User: The target is a pilus assembly protein from Rhodobacterales.

Target sequence: MSWLYLKHLLKSFRDDERGSFMVESVIAFPLLFWTVCATYEFFEVHRYKSVRIKATYTIADMLSREQAEVTETYIDNAKILFDEITNDAGQNQLRITIIRYDADDDDYDVAWSKLRGEGRMRVLRSRDTRDQHDKFPIMSDGEQVIVVESVSEYDSLFGLVFGDSINIDTRVFTSIRFAPQLCFEECTS

Starting binder: PRRERIKKLQKELAKKKKKAQKIFTKRLSKAYRNGADKETIHELFVEMNRFMEKLEKLEKELLEAE

Predicted complex (target, then binder):
């Protein structure tokens, strides 16, 4: 009687331990896999954006050094350079805009705006910059600032953290360093 | 024969533009990846723009001659 009862207890205890261990393993392994995939996706998105930020700054820096008028060819070549820096020929939009501050109206005008690439962005117009003081740097009356923006569509590999795809935006402001203004093709007098 | 000669030149110029754009883009990309400074990247980009603008001017002149 007591020998048989002891055997039953030992078998029951062993079965309970194996069952608890298997349940913990079945829950833990999917969570661990999800965590690894999510971590990879966060780093990949960060890398994707970081490369585009650097490309945006490169375009902005070149524009800030220009003394002659900007042409359609210049904008075309700027987009090509952006695509080469990011190693992605089909996913990028690039928008280059010159904003002027008018102290009399306390508002912003678009001197010109050019866009390259397929996507959700449109060229900026003066009506798009109206009453957006919090979105622009502090500017003097009549000052012009170069705004370089990009939008790129990141296609998520797993869709675990950000869904299937997200838009990655960059926006850089820079001053015109070596000329009083940066004209598109012809300066208006 | 003059019209056909102009069309052949237009085709050859378009090929030269595309080839030049590829060559300059490769040079710029290689310079950027090799860590060239901003001055070098800017000089290459200015050179590319000047060359491409000359080709576009020639292309316009050929179109007007037709």
């Amino acid at each position: 009687m007591s020998w048989l009862y002891l055997k039953h207890l030992l078998k029951s205890f062993r079965d309970d331990e194996r069952g608890s261990f298997m349940v913990e393993s079945v829950i833990a392994f999917p969570l661990l896999f999800w965590t690894v995939c999510a971590t990879y996706e966060f780093f990949e998105v960060h890398r994707y954006k970081s490369v585009r930020i650097k490309a945006t700054y490169t375009i902005a820096d070149m524009l800030s050094r220009e003394q002659a008028e900007v042409t359609e060819t210049y904008i075309d070549n700027a987009k090509i350079l952006f695509d080469e820096i990011t190693n992605d020929a089909g996913q990028n939009q690039l928008r280059i805009t010159i904003i002027r501050y008018d102290a009399d109206d306390d508002d912003y005008d678009v001197a010109w705006s050019k866009l390259r690439g397929e996507g959700r962005m449109r060229v900026l117009r003066s009506r798009d910059t109206r009453d957006q003081h919090d979105k622009f740097p502090i500017m003097s009356d009549g000052e012009q600032v170069i705004v370089v923006e990009s939008v790129s569509e990141y296609d998520s590999l797993f869709g675990l953290v950000f869904g299937d795809s997200i838009n990655i935006d960059t926006r850089v402001f820079t001053s015109i360093r070596f000329a009083p203004q940066l004209c598109f093709e012809e300066c208006t007098s | 024969p003059r019209r056909e000669r102009i069309k052949k030149l237009q085709k050859e110029l378009a090929k030269k533009k595309k080839k030049a754009q590829k060559i300059f883009t490769k040079r710029l990309s290689k310079a950027y990846r090799n860590g060239a400074d901003k001055e070098t990247i800017h000089e290459l980009f200015v050179e590319m723009n000047r060359f491409m603008e000359k080709l576009e001017k020639l292309e316009k002149e050929l179109l007007e001659a037709e």

Every structure and binding outcome here is computed, and none is measured.

The first variant puts Q21R and S29Q into the starting binder, where Gln21 rests against target Ile80 and Ser29 hydrogen-bonds to target Glu84. Is it predicted to bind more strongly or more weakly than the template, meaning the best design so far?

Model: More weakly, by prediction, so the template stays. Arg21 still meets target Ile80, and Gln29 still bonds to target Glu84, so the contacts don't explain the drop.

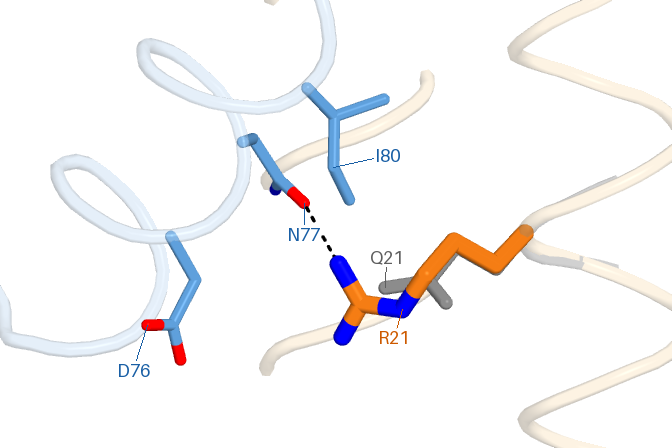
Q21R beside target Asp76, Asn77 and Ile80, with the old side chain gray, the new one orange and target residues blue. The close-ups each come from a single predicted structure, whose polar contacts are dashed; the text counts only contacts that most of the models share.

User: Phe45, on the binder's second helix, nestles among target Met62, Tyr74, Asn77, Ala78 and Leu81. Is the F45I variant expected to outperform the template?

Model: No, it is expected to underperform badly, and it has no reliable placement on the target. The shorter, branched isoleucine probably cannot fill the space that the flat ring occupies.

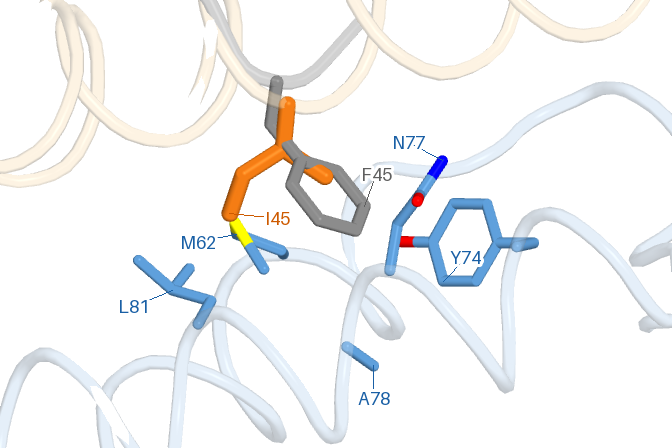
F45I laid onto the template's pose, with target Met62, Tyr74, Asn77, Ala78 and Leu81.

User: Binder Met48 lies against target Asn77. Does M48Q weaken predicted binding?

Model: No, predicted binding is about unchanged, and the template keeps Met48. Gln48 only grazes Asn77. Elsewhere, binder Phe24 and Leu28 gain contacts while binder Thr25 and Glu53 lose some, and these shifts may offset each other.

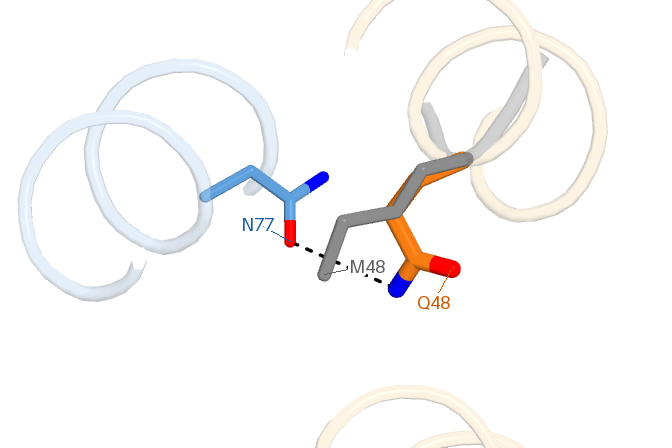
M48Q beside target Asn77.

User: Leu28, on the binder's first helix, touches target Leu81. Does L28I strengthen the binder's modelled hold?

Model: Yes, the modelled hold is much stronger, and this variant becomes the template. Ile28 still touches Leu81, but now binder Gln21 hydrogen-bonds to target Asn77, binder Lys26 forms a salt bridge with target Glu84, and binder Tyr32 reaches target Thr58. Isoleucine branches closer to the backbone, which may seat the whole helix more favorably.

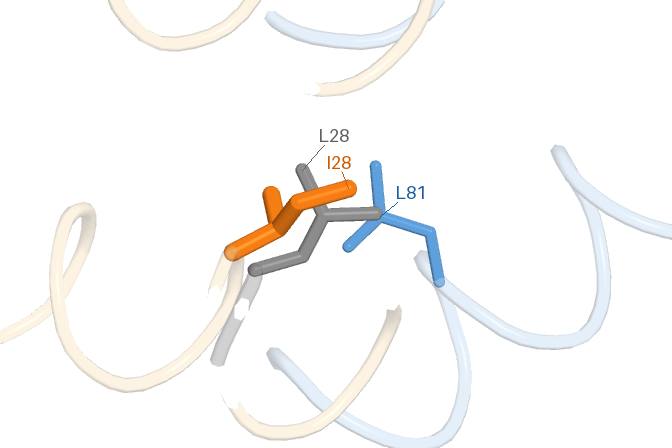
L28I beside target Leu81.

User: Binder Arg33 hydrogen-bonds to the backbone of target Glu84, while binder His42 lies against target Met62 and Arg65 and bonds to Glu66. Is a variant with R33L and H42N predicted to be stronger or weaker?

Model: Weaker, in the prediction, so neither mutation is kept. Leu33 has no lasting contact with the target, and Asn42 retains only Arg65. Losing either hydrogen bond, or the cover over Met62, could be responsible.

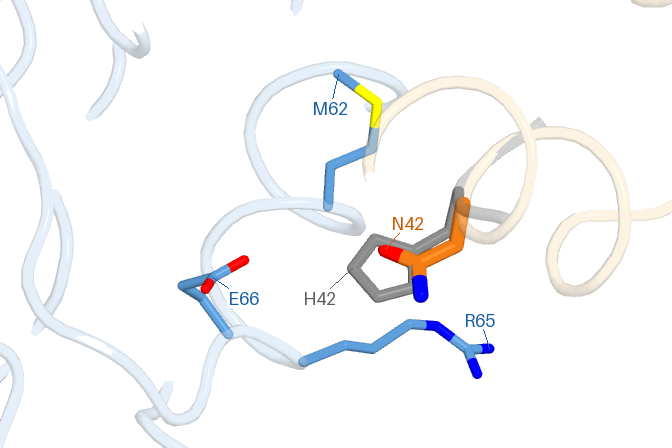
H42N with target Met62, Arg65 and Glu66.

User: Binder Ile41 only brushes target Thr58 and Met62, one helical turn from Phe45 in its pocket. Would I41F with F45Y be expected to beat the template?

Model: No, it is expected to fall far short, and no dependable bound arrangement emerges. Tyrosine's hydroxyl may be costly to bury, or a ring at 41 may crowd its neighbor. The pair doesn't separate these possibilities.

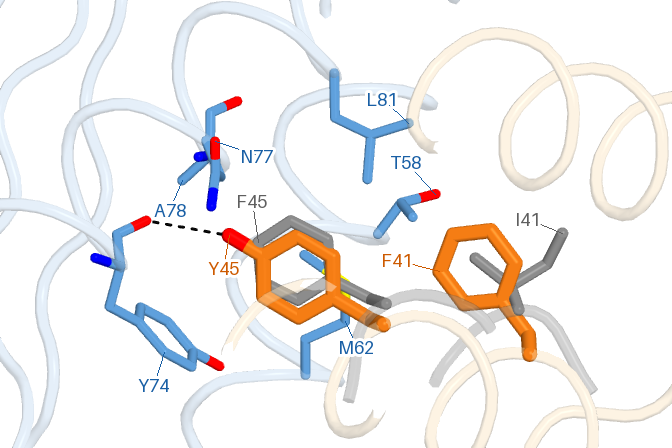
F45Y and I41F with target Thr58, Met62, Tyr74, Asn77, Ala78 and Leu81.

User: Binder Ile28 contacts target Leu81, and binder Glu56 touches and hydrogen-bonds to target Thr73. Do I28M and E56Q make a weaker binder in the predictions?

Model: Yes, it is predicted to be far weaker, so the template stands. Met28 still meets Leu81, but Gln56 hardly reaches Thr73. The binder also loses the Gln21 hydrogen bond and Lys26 salt bridge that came with Ile28, while its Ser29 trades packing against target Glu84 for a hydrogen bond. Methionine may undo the helix's seating, and neutral glutamine may be a poorer partner for the threonine hydroxyl.

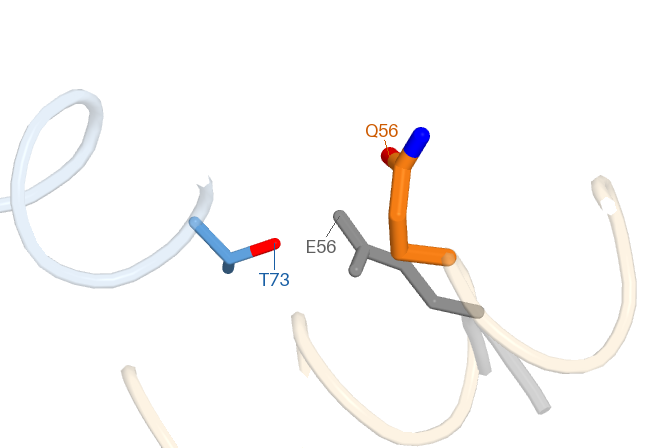
E56Q beside target Thr73.

User: F45Q and E56R replace the binder's pocket-filling ring and that same partner of target Thr73. Is computed binding stronger or weaker?

Model: Computed binding is much weaker, with no trustworthy position for the binder. A polar amide likely suits the largely hydrophobic pocket poorly, though arginine, which cannot accept a hydrogen bond as glutamate does, may contribute too.

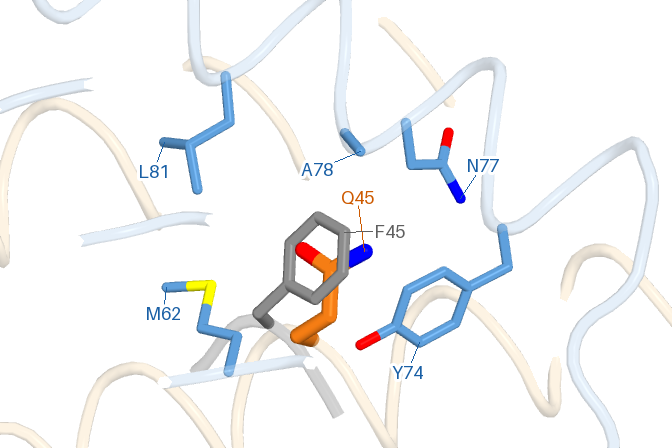
F45Q with target Met62, Tyr74, Asn77, Ala78 and Leu81.

User: Another variant pairs F45R, at the pocket, with M52L, where binder Met52 skims target Thr73 and Asn77. Is it predicted to outperform the template?

Model: No, it is predicted to do far worse, and how it would sit is uncertain. Burying a charge in place of the phenyl ring is the likely cost, in keeping with the other replacements of Phe45, but the effect of Leu52 isn't isolated.

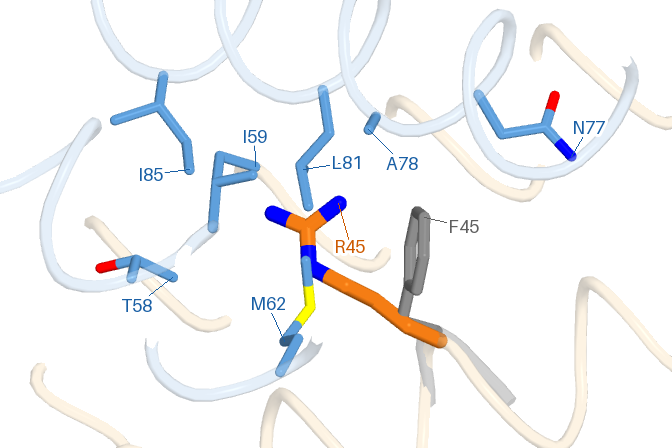
F45R laid onto the template's pose, with target Thr58, Ile59, Met62, Asn77, Ala78, Leu81 and Ile85.

User: Binder Lys38 leans on target Asp61, and binder Ile41 has only glancing contact with target Thr58 and Met62. Do K38Y and I41M weaken modelled binding?

Model: Yes, modelled binding falls sharply, and both are dropped. Tyr38 touches target Asp61, Met62 and Arg65 and bonds to the backbone of the first two, while Met41 remains marginal. Yet the binder loses the contacts that Gln21, Lys26 and Tyr32 gained with L28I. Extra bulk on the second helix may lever the first out of place.

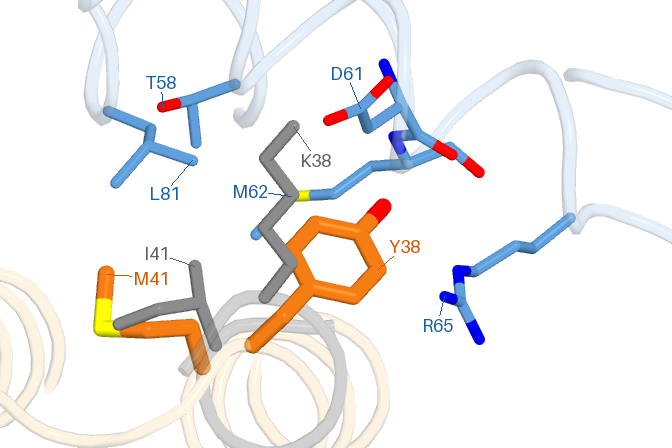
K38Y and I41M with target Thr58, Asp61, Met62, Arg65 and Leu81.

User: Binder Ser29 sits against target Glu84, and binder His42 contacts target Met62, Arg65 and Glu66. Do S29K and H42E strengthen the predicted hold?

Model: No, the predicted hold is far weaker, and the variant finds no convincing fit. Repulsion between binder Glu42 and target Glu66 is plausible, although the long Lys29 could also interfere.

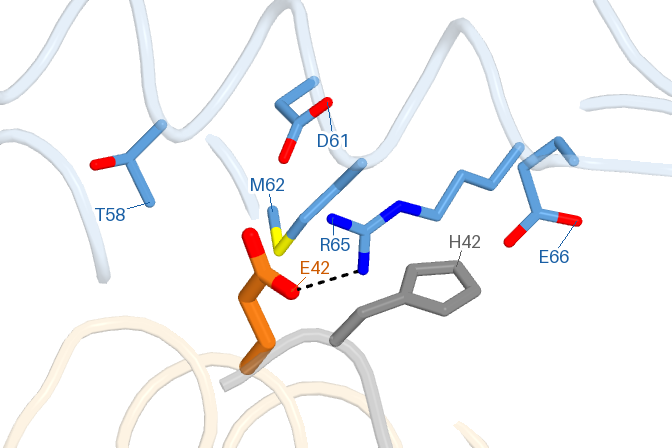
H42E with target Thr58, Asp61, Met62, Arg65 and Glu66.

User: S29V and K38Q change the binder residues resting on target Glu84 and Asp61, respectively. Is this variant computed to be stronger or weaker than the template?

Model: Stronger, as computed, so both mutations join L28I in the template. Val29 stays on Glu84, and Gln38 keeps Asp61 while adding packing and a hydrogen bond with target Thr58. Binder Tyr32 reaches target Lys54, though binder Lys26 loses its salt bridge. The new hydrogen bond, valine's nonpolar surface or both may account for the gain.

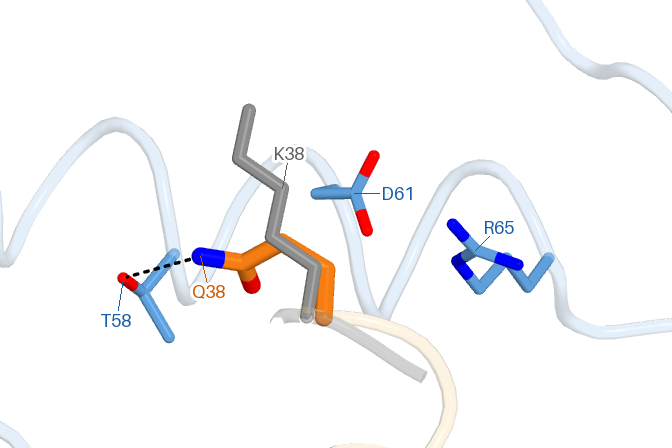
K38Q with target Thr58, Asp61 and Arg65.

User: Binder Gln21 touches target Ile80, while binder Asn49 meets target Tyr74 and hydrogen-bonds to Asn77. Is the variant with Q21L and N49R expected to surpass the new template?

Model: No, it is expected to be far worse, and its bound position is unresolved. Arginine may be too long for the spot where asparagine bonds, and leucine's side chain cannot hydrogen-bond, so either could matter.

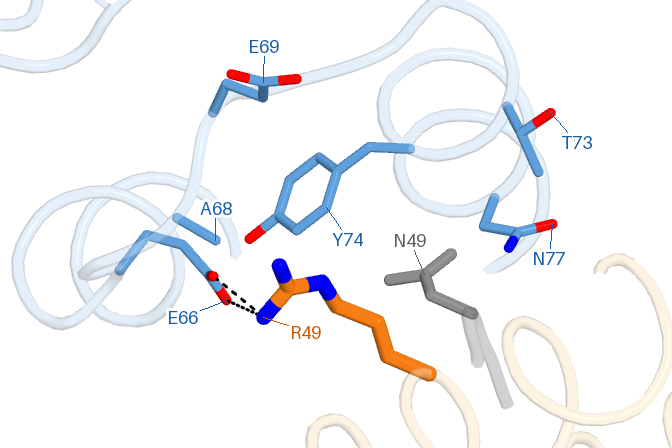
N49R with target Glu66, Ala68, Glu69, Thr73, Tyr74 and Asn77.

User: Binder Thr25 rests against target Glu84. Does T25K make this a weaker binder by prediction?

Model: Yes, predicted binding is much weaker, so Thr25 stays. Lys25 touches target Ile80 and Glu84 and even forms a salt bridge with the latter. These contacts look favorable and leave the loss unexplained.

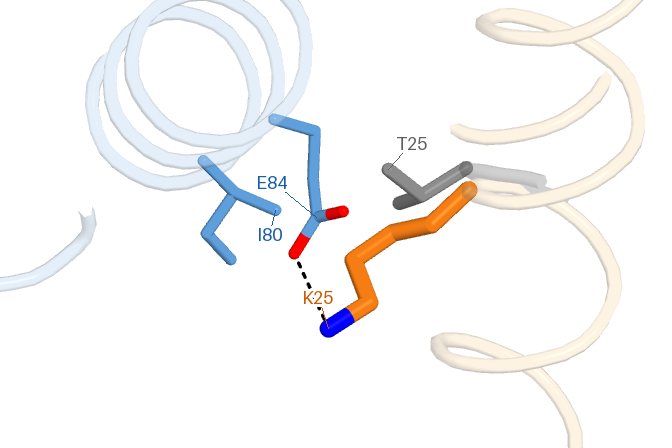
T25K with target Ile80 and Glu84.

User: Binder His42 lies across target Met62, Arg65 and Glu66, bonding to the last, and binder Met52 scarcely reaches target Thr73 and Asn77. Do H42W and M52V tighten the modelled hold?

Model: Yes, modelled binding strengthens, and both enter the template. Trp42 covers Met62 and Arg65 and keeps the Glu66 hydrogen bond, while Val52 settles against Thr73. Binder Lys26 regains its salt bridge with target Glu84, and binder Val29 reaches target Ile85. A broader ring that still donates a hydrogen bond may help, as may the compact valine, but neither is tested alone.

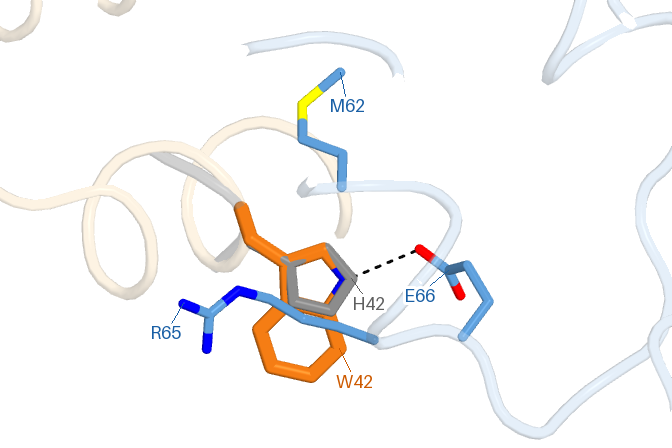
H42W with target Met62, Arg65 and Glu66.

User: W42Y replaces that tryptophan on target Met62, Arg65 and Glu66. Is the variant predicted to be stronger or weaker?

Model: Neither, it is predicted to be about on par, and the template keeps Trp42. Tyr42 touches the same residues and also bonds to Glu66, though binder Gln38 loses its packing against target Thr58. Either large aromatic donor seems to serve.

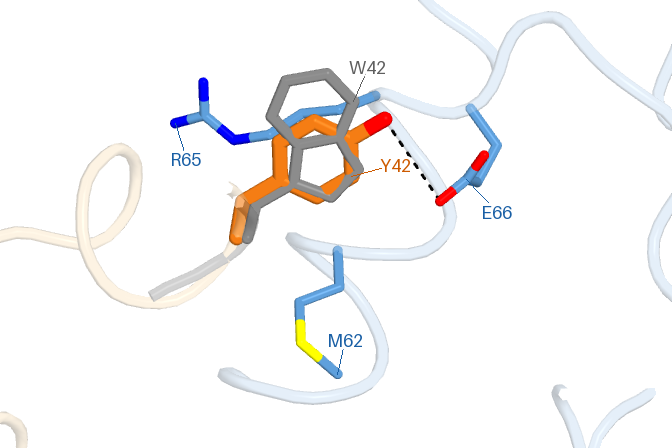
W42Y with target Met62, Arg65 and Glu66.

User: Which design comes out best overall, and what does this target want from a binder?

Model: The best carries L28I, S29V, K38Q, H42W and M52V. It is predicted to bind far better than the starting design, with a confidently modelled interface.

Final binder: PRRERIKKLQKELAKKKKKAQKIFTKRIVKAYRNGADQETIWELFVEMNRFVEKLEKLEKELLEAE

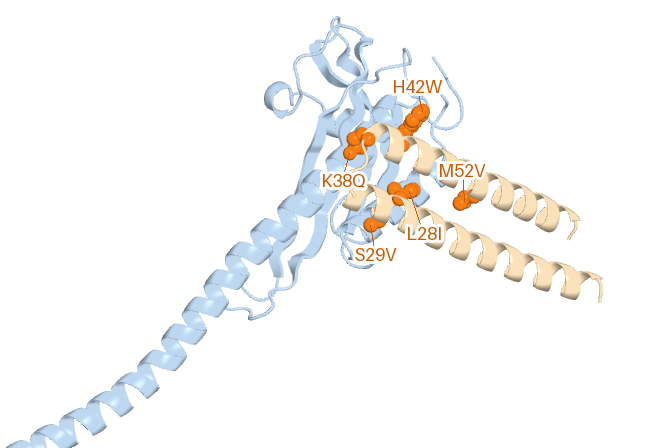
The whole final complex, with the target pale blue, the binder pale orange and side chains that differ from the start as orange spheres.

On the binder's second helix, the predictions favor phenylalanine at 45, set among target Met62, Tyr74, Asn77, Ala78 and Leu81. At 42 they favor an aromatic hydrogen-bond donor, tryptophan or tyrosine, that covers target Met62 and Arg65 and bonds to Glu66. Polar side chains surround this core: binder Gln38, Asn49, Glu53 and Glu56 bond to target Thr58, Asn77, Thr71 and Thr73, respectively.

On the first helix, they favor compact, branched side chains, with Thr25, Ile28 and Val29 lying along target Ile80, Leu81, Glu84 and Ile85. Ile28 has the clearest support, since the binder's Val29, Gln38, Trp42 and Val52 each arrive as half of a pair.

The predictions disfavor every tested replacement of binder Phe45, as well as lysine at 25. With less certainty, because the mutations are paired, they also disfavor asparagine or glutamate at 42, arginine at 49 and added bulk around 38 and 41. A new local contact is not enough, and the designs they favor keep both helices seated on the target together.